# Mutating a minibinder against a probable dihydroxyacetone kinase regulator

The binder covered a largely helical, hydrophobic surface, edged by loops and charged side chains, on a probable dihydroxyacetone kinase regulator from Bacillota. All structures and binding outcomes here were computed, and none was measured.

Target sequence: MSDSTTTKKAIAKGFKKLMLEKRFDKITISDIAASCGINRQTFYYHFRDKYDLLDWIYYNEAIHYLVDDLTLDNWSDKVYEMLKTMKAESYFYINAFKASGSKEFESYLTHAVQGMFQSLIDQLAKGVEMDPRDREFIASFYAFGLVGIIVSWTHARMPEDPEDLKRRFENLVLGTKKVSADRL

Starting binder: SKSKKLIQNAKDIAVKHITSPDSTYSEDEKKAIIKLFDDQLDDVPDDSNNVIFTIMLLFNILPKILR

Folding the sequences together gives this model.
Amino acid sequence: MSDSTTTKKAIAKGFKKLMLEKRFDKITISDIAASCGINRQTFYYHFRDKYDLLDWIYYNEAIHYLVDDLTLDNWSDKVYEMLKTMKAESYFYINAFKASGSKEFESYLTHAVQGMFQSLIDQLAKGVEMDPRDREFIASFYAFGLVGIIVSWTHARMPEDPEDLKRRFENLVLGTKKVSADRL
Amino acid sequence: SKSKKLIQNAKDIAVKHITSPDSTYSEDEKKAIIKLFDDQLDDVPDDSNNVIFTIMLLFNILPKILR
Repeated sequence: MSDSTTTKKAIAKGFKKLMLEKRFDKITISDIAASCGINRQTFYYHFRDKYDLLDWIYYNEAIHYLVDDLTLDNWSDKVYEMLKTMKAESYFYINAFKASGSKEFESYLTHAVQGMFQSLIDQLAKGVEMDPRDREFIASFYAFGLVGIIVSWTHARMPEDPEDLKRRFENLVLGTKKVSADRL
Repeated sequence: SKSKKLIQNAKDIAVKHITSPDSTYSEDEKKAIIKLFDDQLDDVPDDSNNVIFTIMLLFNILPKILR
């Protein structure tokens, strides 16, 4: 267990507590340090500024779901877990997006989702020579679509349940055939 | 064809899953799933390389079976 990671989590917890009551723009490093019982020098040892802290939270708490252990059968569950985590702390993500914008989150999430679908394509296309342009096109199509919907959902204050979004993401292809099994 | 190979790969993954000891699929459900892939294989032209459409279709279908 890393002492640095434990301290980063404590700082993040204090920061989120402030985000319940203050706009991100109005939160100072002194506020964050006081909230978690540290001095400013300890904060700066771990984070360059409050934007670095915000980016760390985005990755560590949300985007990480889409980085590791992806399979053809779990990708939508991983997206669902991320959405569920974000909804459970909606006050934080809504405040962060409104104050600092969503560009950093959007950029990190786009990269993760592109990598996710590239990996899934590679698993499905085993033994198939595939045009790299098609591979990139498919991965980008899903990344831009998913990220655009998630960012729009957050800006709208997360009106849809994460399960409904997951179901809609799974049903993007307009196929005419249905499998007769109830579970499908 | 590339499209047929992709669909065959997906069928192989699905069959491995539905025939595993942990599977809860009935024999009728297994038959329906196999028929789904066999119909897709029959519907795709022999010379088809519509890789984009095929992968997008499989991304929609396969997770539902594997769940």

The binder had three helices and 67 residues, and every residue numbered above 67 here belongs to the target. Each trial mutated the parent, meaning the best design up to that point, and was compared with it.

## Trial 1: Q40D, F59V and K64W

Binder Q40 grazed target K177, and K64 hydrogen-bonded to N171 and lay against L184. F59, in helix 3, nestled among target L72, F117, L120, I121, L124 and Y142.

With these mutations, predicted binding got far worse, and the parent stayed. The variant could not be placed reliably. Valine probably underfilled the hydrophobic pocket, though the other mutations may have contributed.

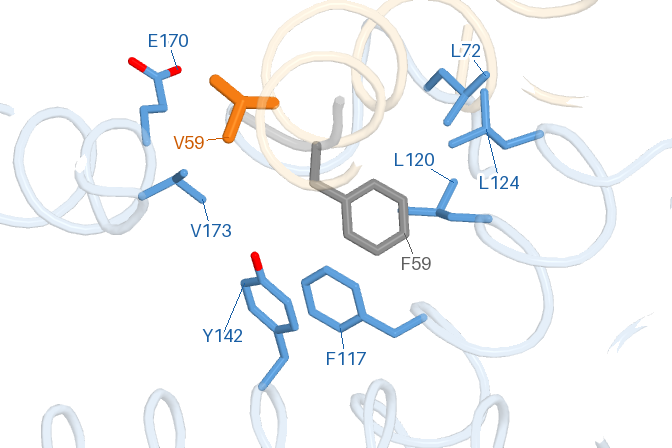
F59V laid onto the parent's pose near target F117, L120 and Y142, with the old side chain gray, the new one orange and target residues blue. Dashes in these pictures mark polar contacts in a single prediction; the discussion ignores those that don't recur across predictions.

## Trial 2: A10M and L58Y

Binder A10, in helix 1, brushed target L124, while L58, in helix 3, rested against it.

Against the parent, the computed outcome was strongly negative, and both mutations were dropped. No dependable binding mode emerged. Two larger side chains may have crowded the space around L124.

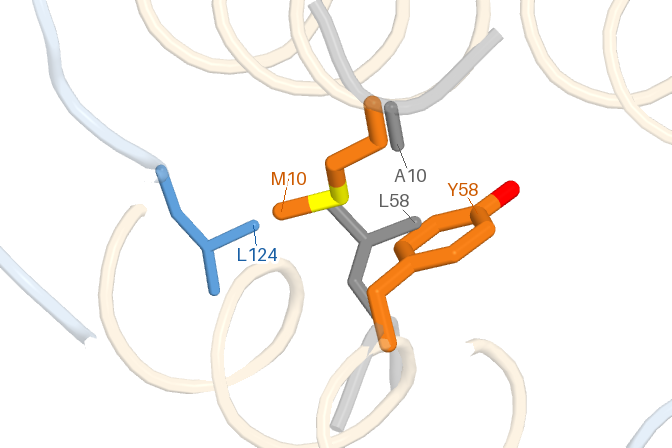
A10M and L58Y beside target L124.

## Trial 3: F59D and R67H

Binder F59 filled the hydrophobic pocket. The terminal R67 formed a salt bridge with target E170, close to the like charge of K166.

The variant's predicted grip loosened sharply, so the parent was kept. Its position on the target was uncertain. Burying aspartate among nonpolar groups is costly and was the likelier cause, although histidine would also weaken the salt bridge.

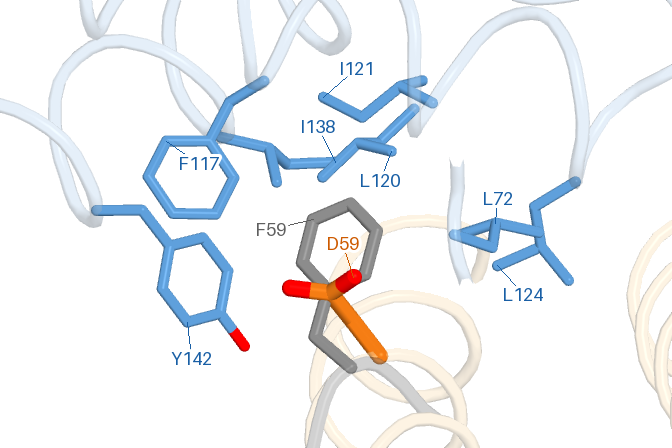
F59D amid target L72, F117, L120, I121 and Y142.

## Trial 4: N60G and P63T

In helix 3, binder N60 hydrogen-bonded to the backbone of target E170 and touched V173. P63 leaned on target W75.

With both applied, the modelled association strengthened, and the variant became the parent. T63 hydrogen-bonded to W75 and met E170, which G60 only skimmed. Replacing proline may have regularized the helix while glycine left room for a close approach, but their effects were not separated.

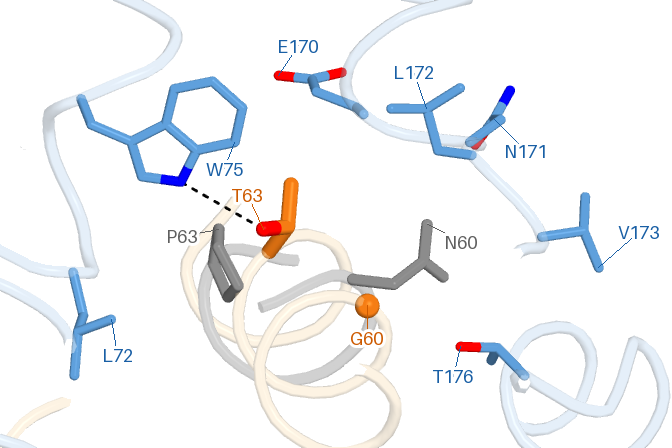
N60G and P63T near target W75, E170 and V173.

## Trial 5: V51F and I52W

Early in helix 3, binder V51 touched target M130, and I52 lay against D134 and I138.

Here predicted binding became much worse, and the parent stood. No trustworthy complex was obtained. Two adjacent aromatic rings were probably too bulky for a site that had held compact, branched side chains.

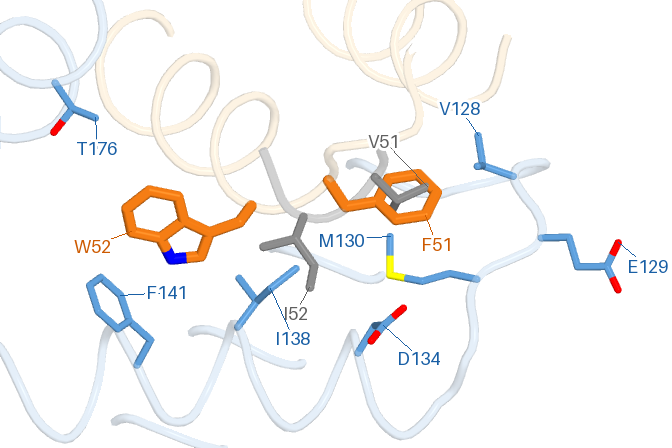
V51F and I52W near target M130, D134 and I138.

## Trial 6: A10D, F59Y and L66V

Binder A10 sat at the edge of target L124, F59 occupied the pocket, and L66 contacted target L72 and D73.

The computed comparison went heavily against the variant, which was discarded. Its placement was unresolved. Aspartate beside L124 or a hydroxyl in the pocket could each have buried a polar group, and valine may have shortened the reach to L72.

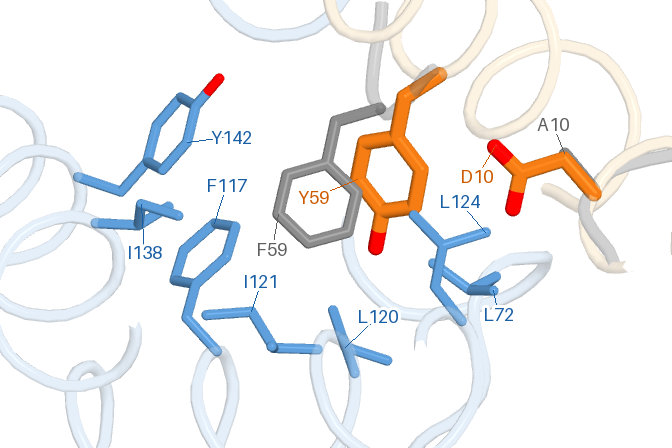
F59Y and A10D laid onto the parent's pose near target F117, L124 and Y142.

## Trial 7: K5R and K64L

Binder K5 ran along the target loop at G127 and V128, and K64 hydrogen-bonded to target N171.

The modelled hold loosened, and neither mutation was kept. R5 only grazed V128, while L64 found L174 but could not make the hydrogen bond. The new nonpolar contact apparently did not repay those losses.

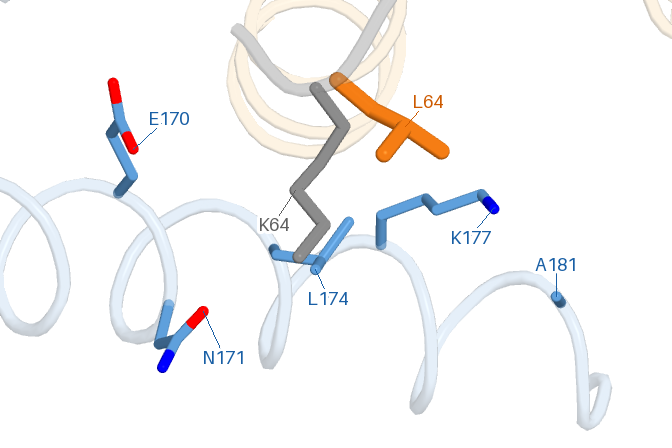
K64L near target N171 and L174.

## Trial 8: I55L and R67A

Binder I55, in helix 3, touched target I121, L124, M130 and I138. R67 formed salt bridges with target D77 and E170.

With this pair, the predicted interaction weakened, leaving the parent in place. L55 no longer reached I121, and A67 gave up the salt bridges. Poorer filling, lost charge pairing or both could explain the decline.

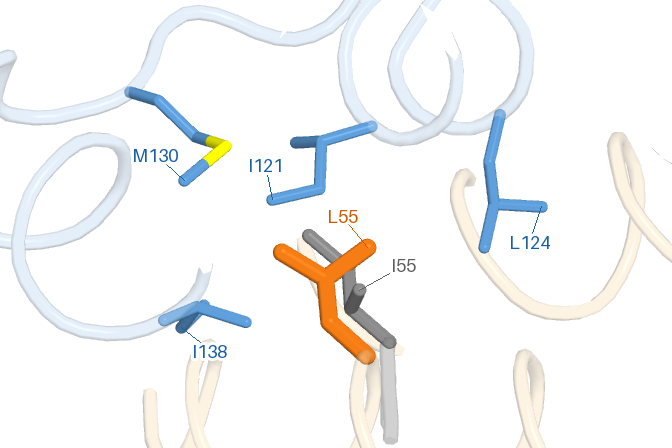
I55L among target I121, L124, M130 and I138.

## Trial 9: F53E and L57E

In helix 3, binder F53 lay against target G175, and L57 against T176.

Predicted binding got better, and both glutamates passed into the new parent. E53 formed a salt bridge with target K177, and E57 rested against the same lysine. Acidic side chains probably suited this positively charged loop better than hydrophobic ones.

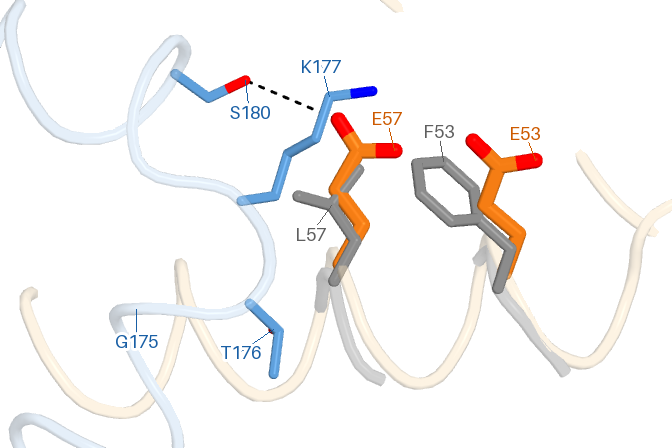
F53E and L57E beside target G175, T176 and K177.

## Trial 10: V51P, M56F and T63P

Along helix 3, binder V51 touched target M130, M56 met F141 and Y142, and T63 contacted W75 and E170.

Relative to the parent, the computed result was negative, and the set was dropped. P51 kept M130, F56 added I138 and L174, and P63 kept W75 but lost E170. Proline lacks a backbone amide hydrogen, so helix strain may have outweighed the added contacts.

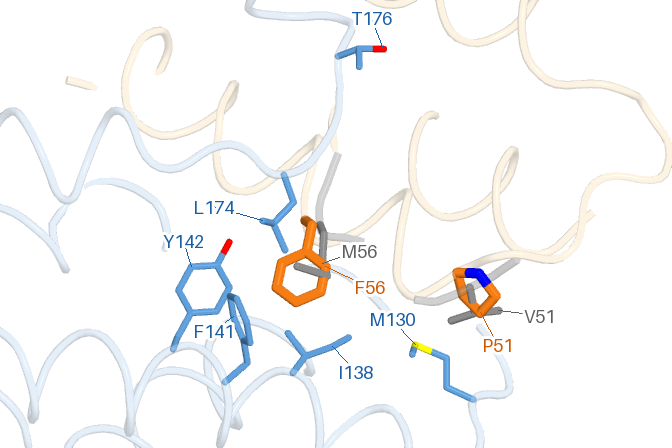
M56F and V51P near target M130, I138, F141 and Y142.

## Trial 11: M56F and T63P

Binder M56 again started against target F141 and Y142, and T63 against W75 and E170. This time V51 was left alone.

The predicted grip slackened, so the parent remained. F56 added I138, while P63 only brushed L72 and W75. A decline therefore did not require V51P. Blaming P63 would fit trial 4, but the rigid ring at 56 could not be cleared.

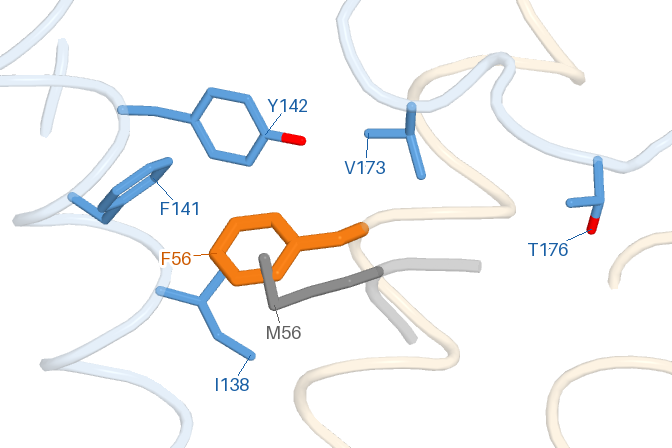
M56F against target I138, F141 and Y142.

## Trial 12: S1G, H17Y and S26T

Binder S1 and S26, both in loops, had no lasting contact with the target. H17, in helix 1, lightly touched target D73.

Once these were applied, the modelled interaction strengthened, and all three were carried forward. Y17 settled against D73, while G1 and T26 stayed unengaged. Tyrosine's longer reach was a plausible cause, though effects on the binder's own fold were also possible.

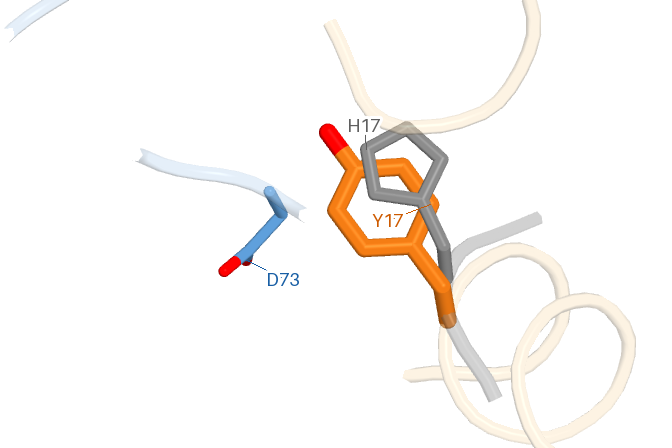
H17Y beside target D73.

## Trial 13: K2M, N9T and T63S

In helix 1, binder K2 touched target V128 and hydrogen-bonded to the E129 backbone, while N9 bonded to the backbone of L124 and K126. T63 lay against target E170.

Predicted binding fell steeply, and the parent was retained. M2 still touched V128 and T9 met L124, but the hydrogen bonds vanished. S63 lost E170, and binder I13 and I55 lost L124. Removing the backbone bonds probably unseated helix 1, with serine perhaps adding to the damage.

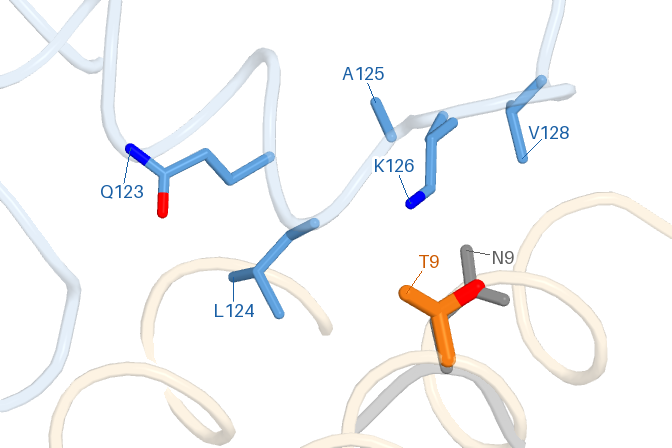
N9T beside target L124, A125 and K126.

## Trial 14: E53D and L58F

Binder E53 held a salt bridge with target K177, and L58 rested on L124.

The computed outcome was essentially flat, so the parent did not change. The shorter D53 lost K177, F58 only skimmed L124, and binder F59 traded I121 and L124 for W75. The contacts did not explain why these losses cost so little.

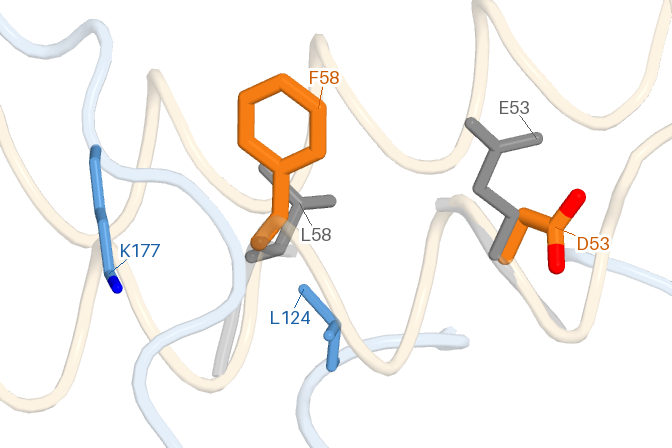
L58F and E53D with target L124 and K177.

## Trial 15: K5Y and L62P

Binder K5 touched target V128, while L62, within helix 3, grazed L72 and L124.

The variant's expected grip was far looser, and it was set aside. No credible arrangement with the target was found. Proline probably distorted the main binding helix, although tyrosine may also have fitted the V128 loop poorly.

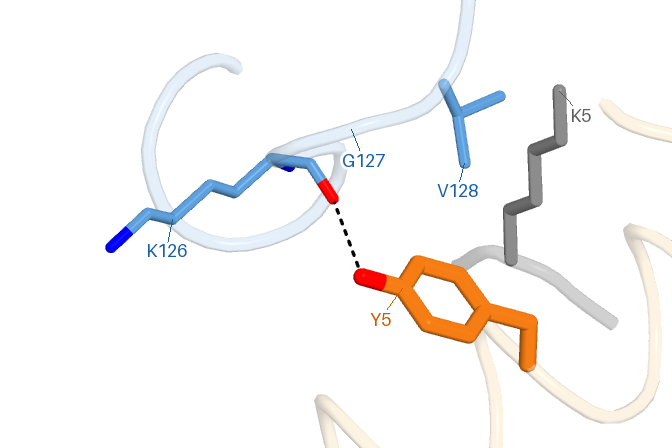
K5Y near target K126, G127 and V128.

## Trial 16: I55W and L58F

Binder I55 contacted target I121, L124, M130 and I138, and L58 adjoined L124.

With these in place, the predicted association strengthened, giving a new parent. W55 left M130 but added L120 and Y142, while F58 stayed marginal. Binder F59 again shifted toward W75, and Y17 lost D73. Since L58F had brought no net gain alongside E53D, fuller packing by tryptophan was the likelier cause, though it was never tested alone.

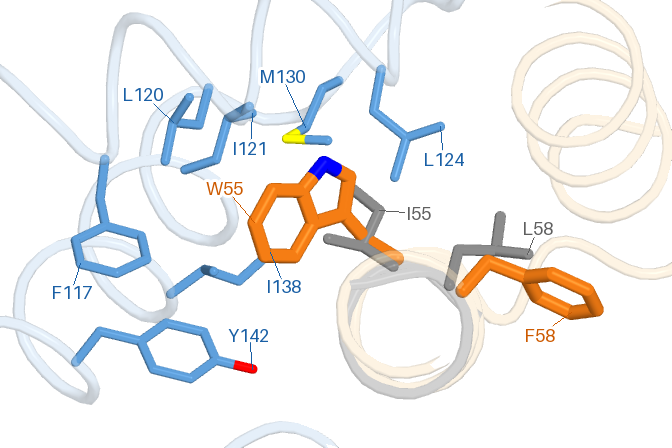
I55W and L58F near target L120, I121, L124, I138 and Y142.

## Trial 17: I33M and I61Y

Binder I33, in helix 2, touched target L184, and I61, in helix 3, touched V179.

Modelled binding got worse, and the parent was kept. M33 made only glancing contact with L184, while Y61 retained V179. Compact isoleucines may have fitted this nonpolar edge more snugly.

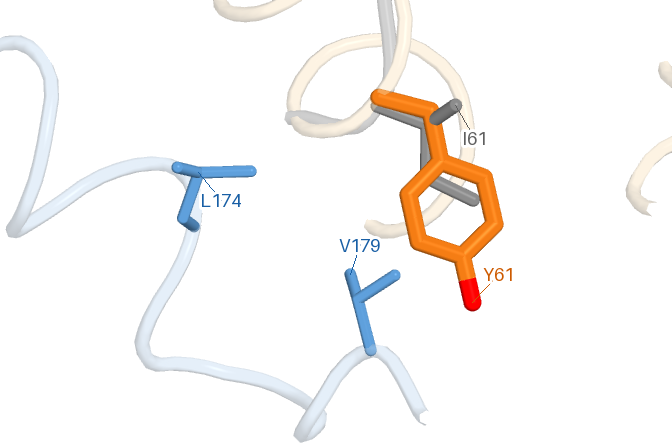
I61Y near target L174 and V179.

## Trial 18: V51F, G60M and L66H

Binder V51 touched target M130, G60 skimmed V173 and L174, and L66 lay against L72 and D73.

The computed result was strongly unfavorable, and the parent stood. F51 spread onto A125, V128, D134 and I138, and M60 met E170 and V173. H66 hydrogen-bonded to D73 but lost L72. Meanwhile, binder K2 lost its bond to E129 and K5 lost V128, suggesting that added bulk displaced helix 1.

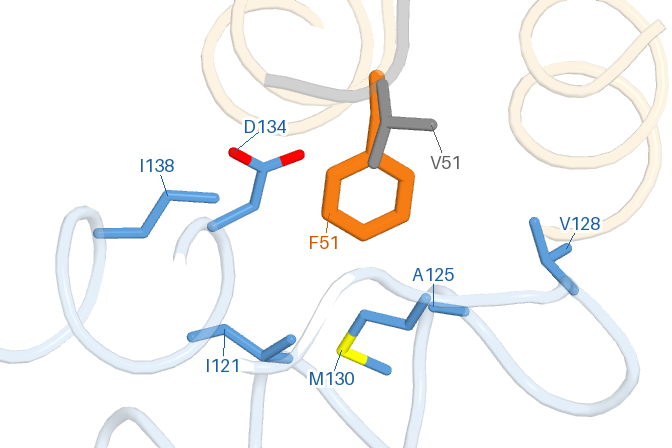
V51F among target A125, V128, M130, D134 and I138.

## The best design

The best design came from trial 16 and carried S1G, H17Y, S26T, F53E, I55W, L57E, L58F, N60G and P63T. It was predicted to bind far better than the start, with a confidently modelled interface.

Final binder: GKSKKLIQNAKDIAVKYITSPDSTYTEDEKKAIIKLFDDQLDDVPDDSNNVIETWMEFFGILTKILR

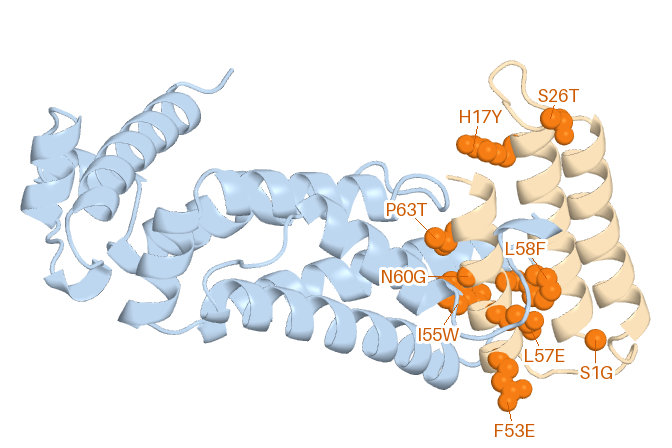
The final complex, with the target pale blue, the binder pale orange and side chains that differ from the start as orange spheres.

## What this target wants

The predictions favored large nonpolar side chains at the center of helix 3: binder W55 against target L120, I121, L124, I138 and Y142, and F59 against L72, W75, F117 and Y142. Around them, they favored keeping V51, I52 and M56 for the patch from target M130 to Y142, L66 for L72, and I33 and I61 for L184 and V179.

At the rim, the predictions favored polar partners. Binder K2 and N9 hydrogen-bonded to the target backbone, and T63, with a small G60 nearby, bonded to W75. Glutamates at 53 and 57 suited target K177, with E57 forming the salt bridge in the final model.

The computed outcomes argued against prolines in helix 3, smaller or more polar residues at 59, phenylalanine at 51, and removing K64 or R67. Extra contacts alone did not ensure better predicted binding. Because every trial combined mutations, these preferences remained inferences about individual positions.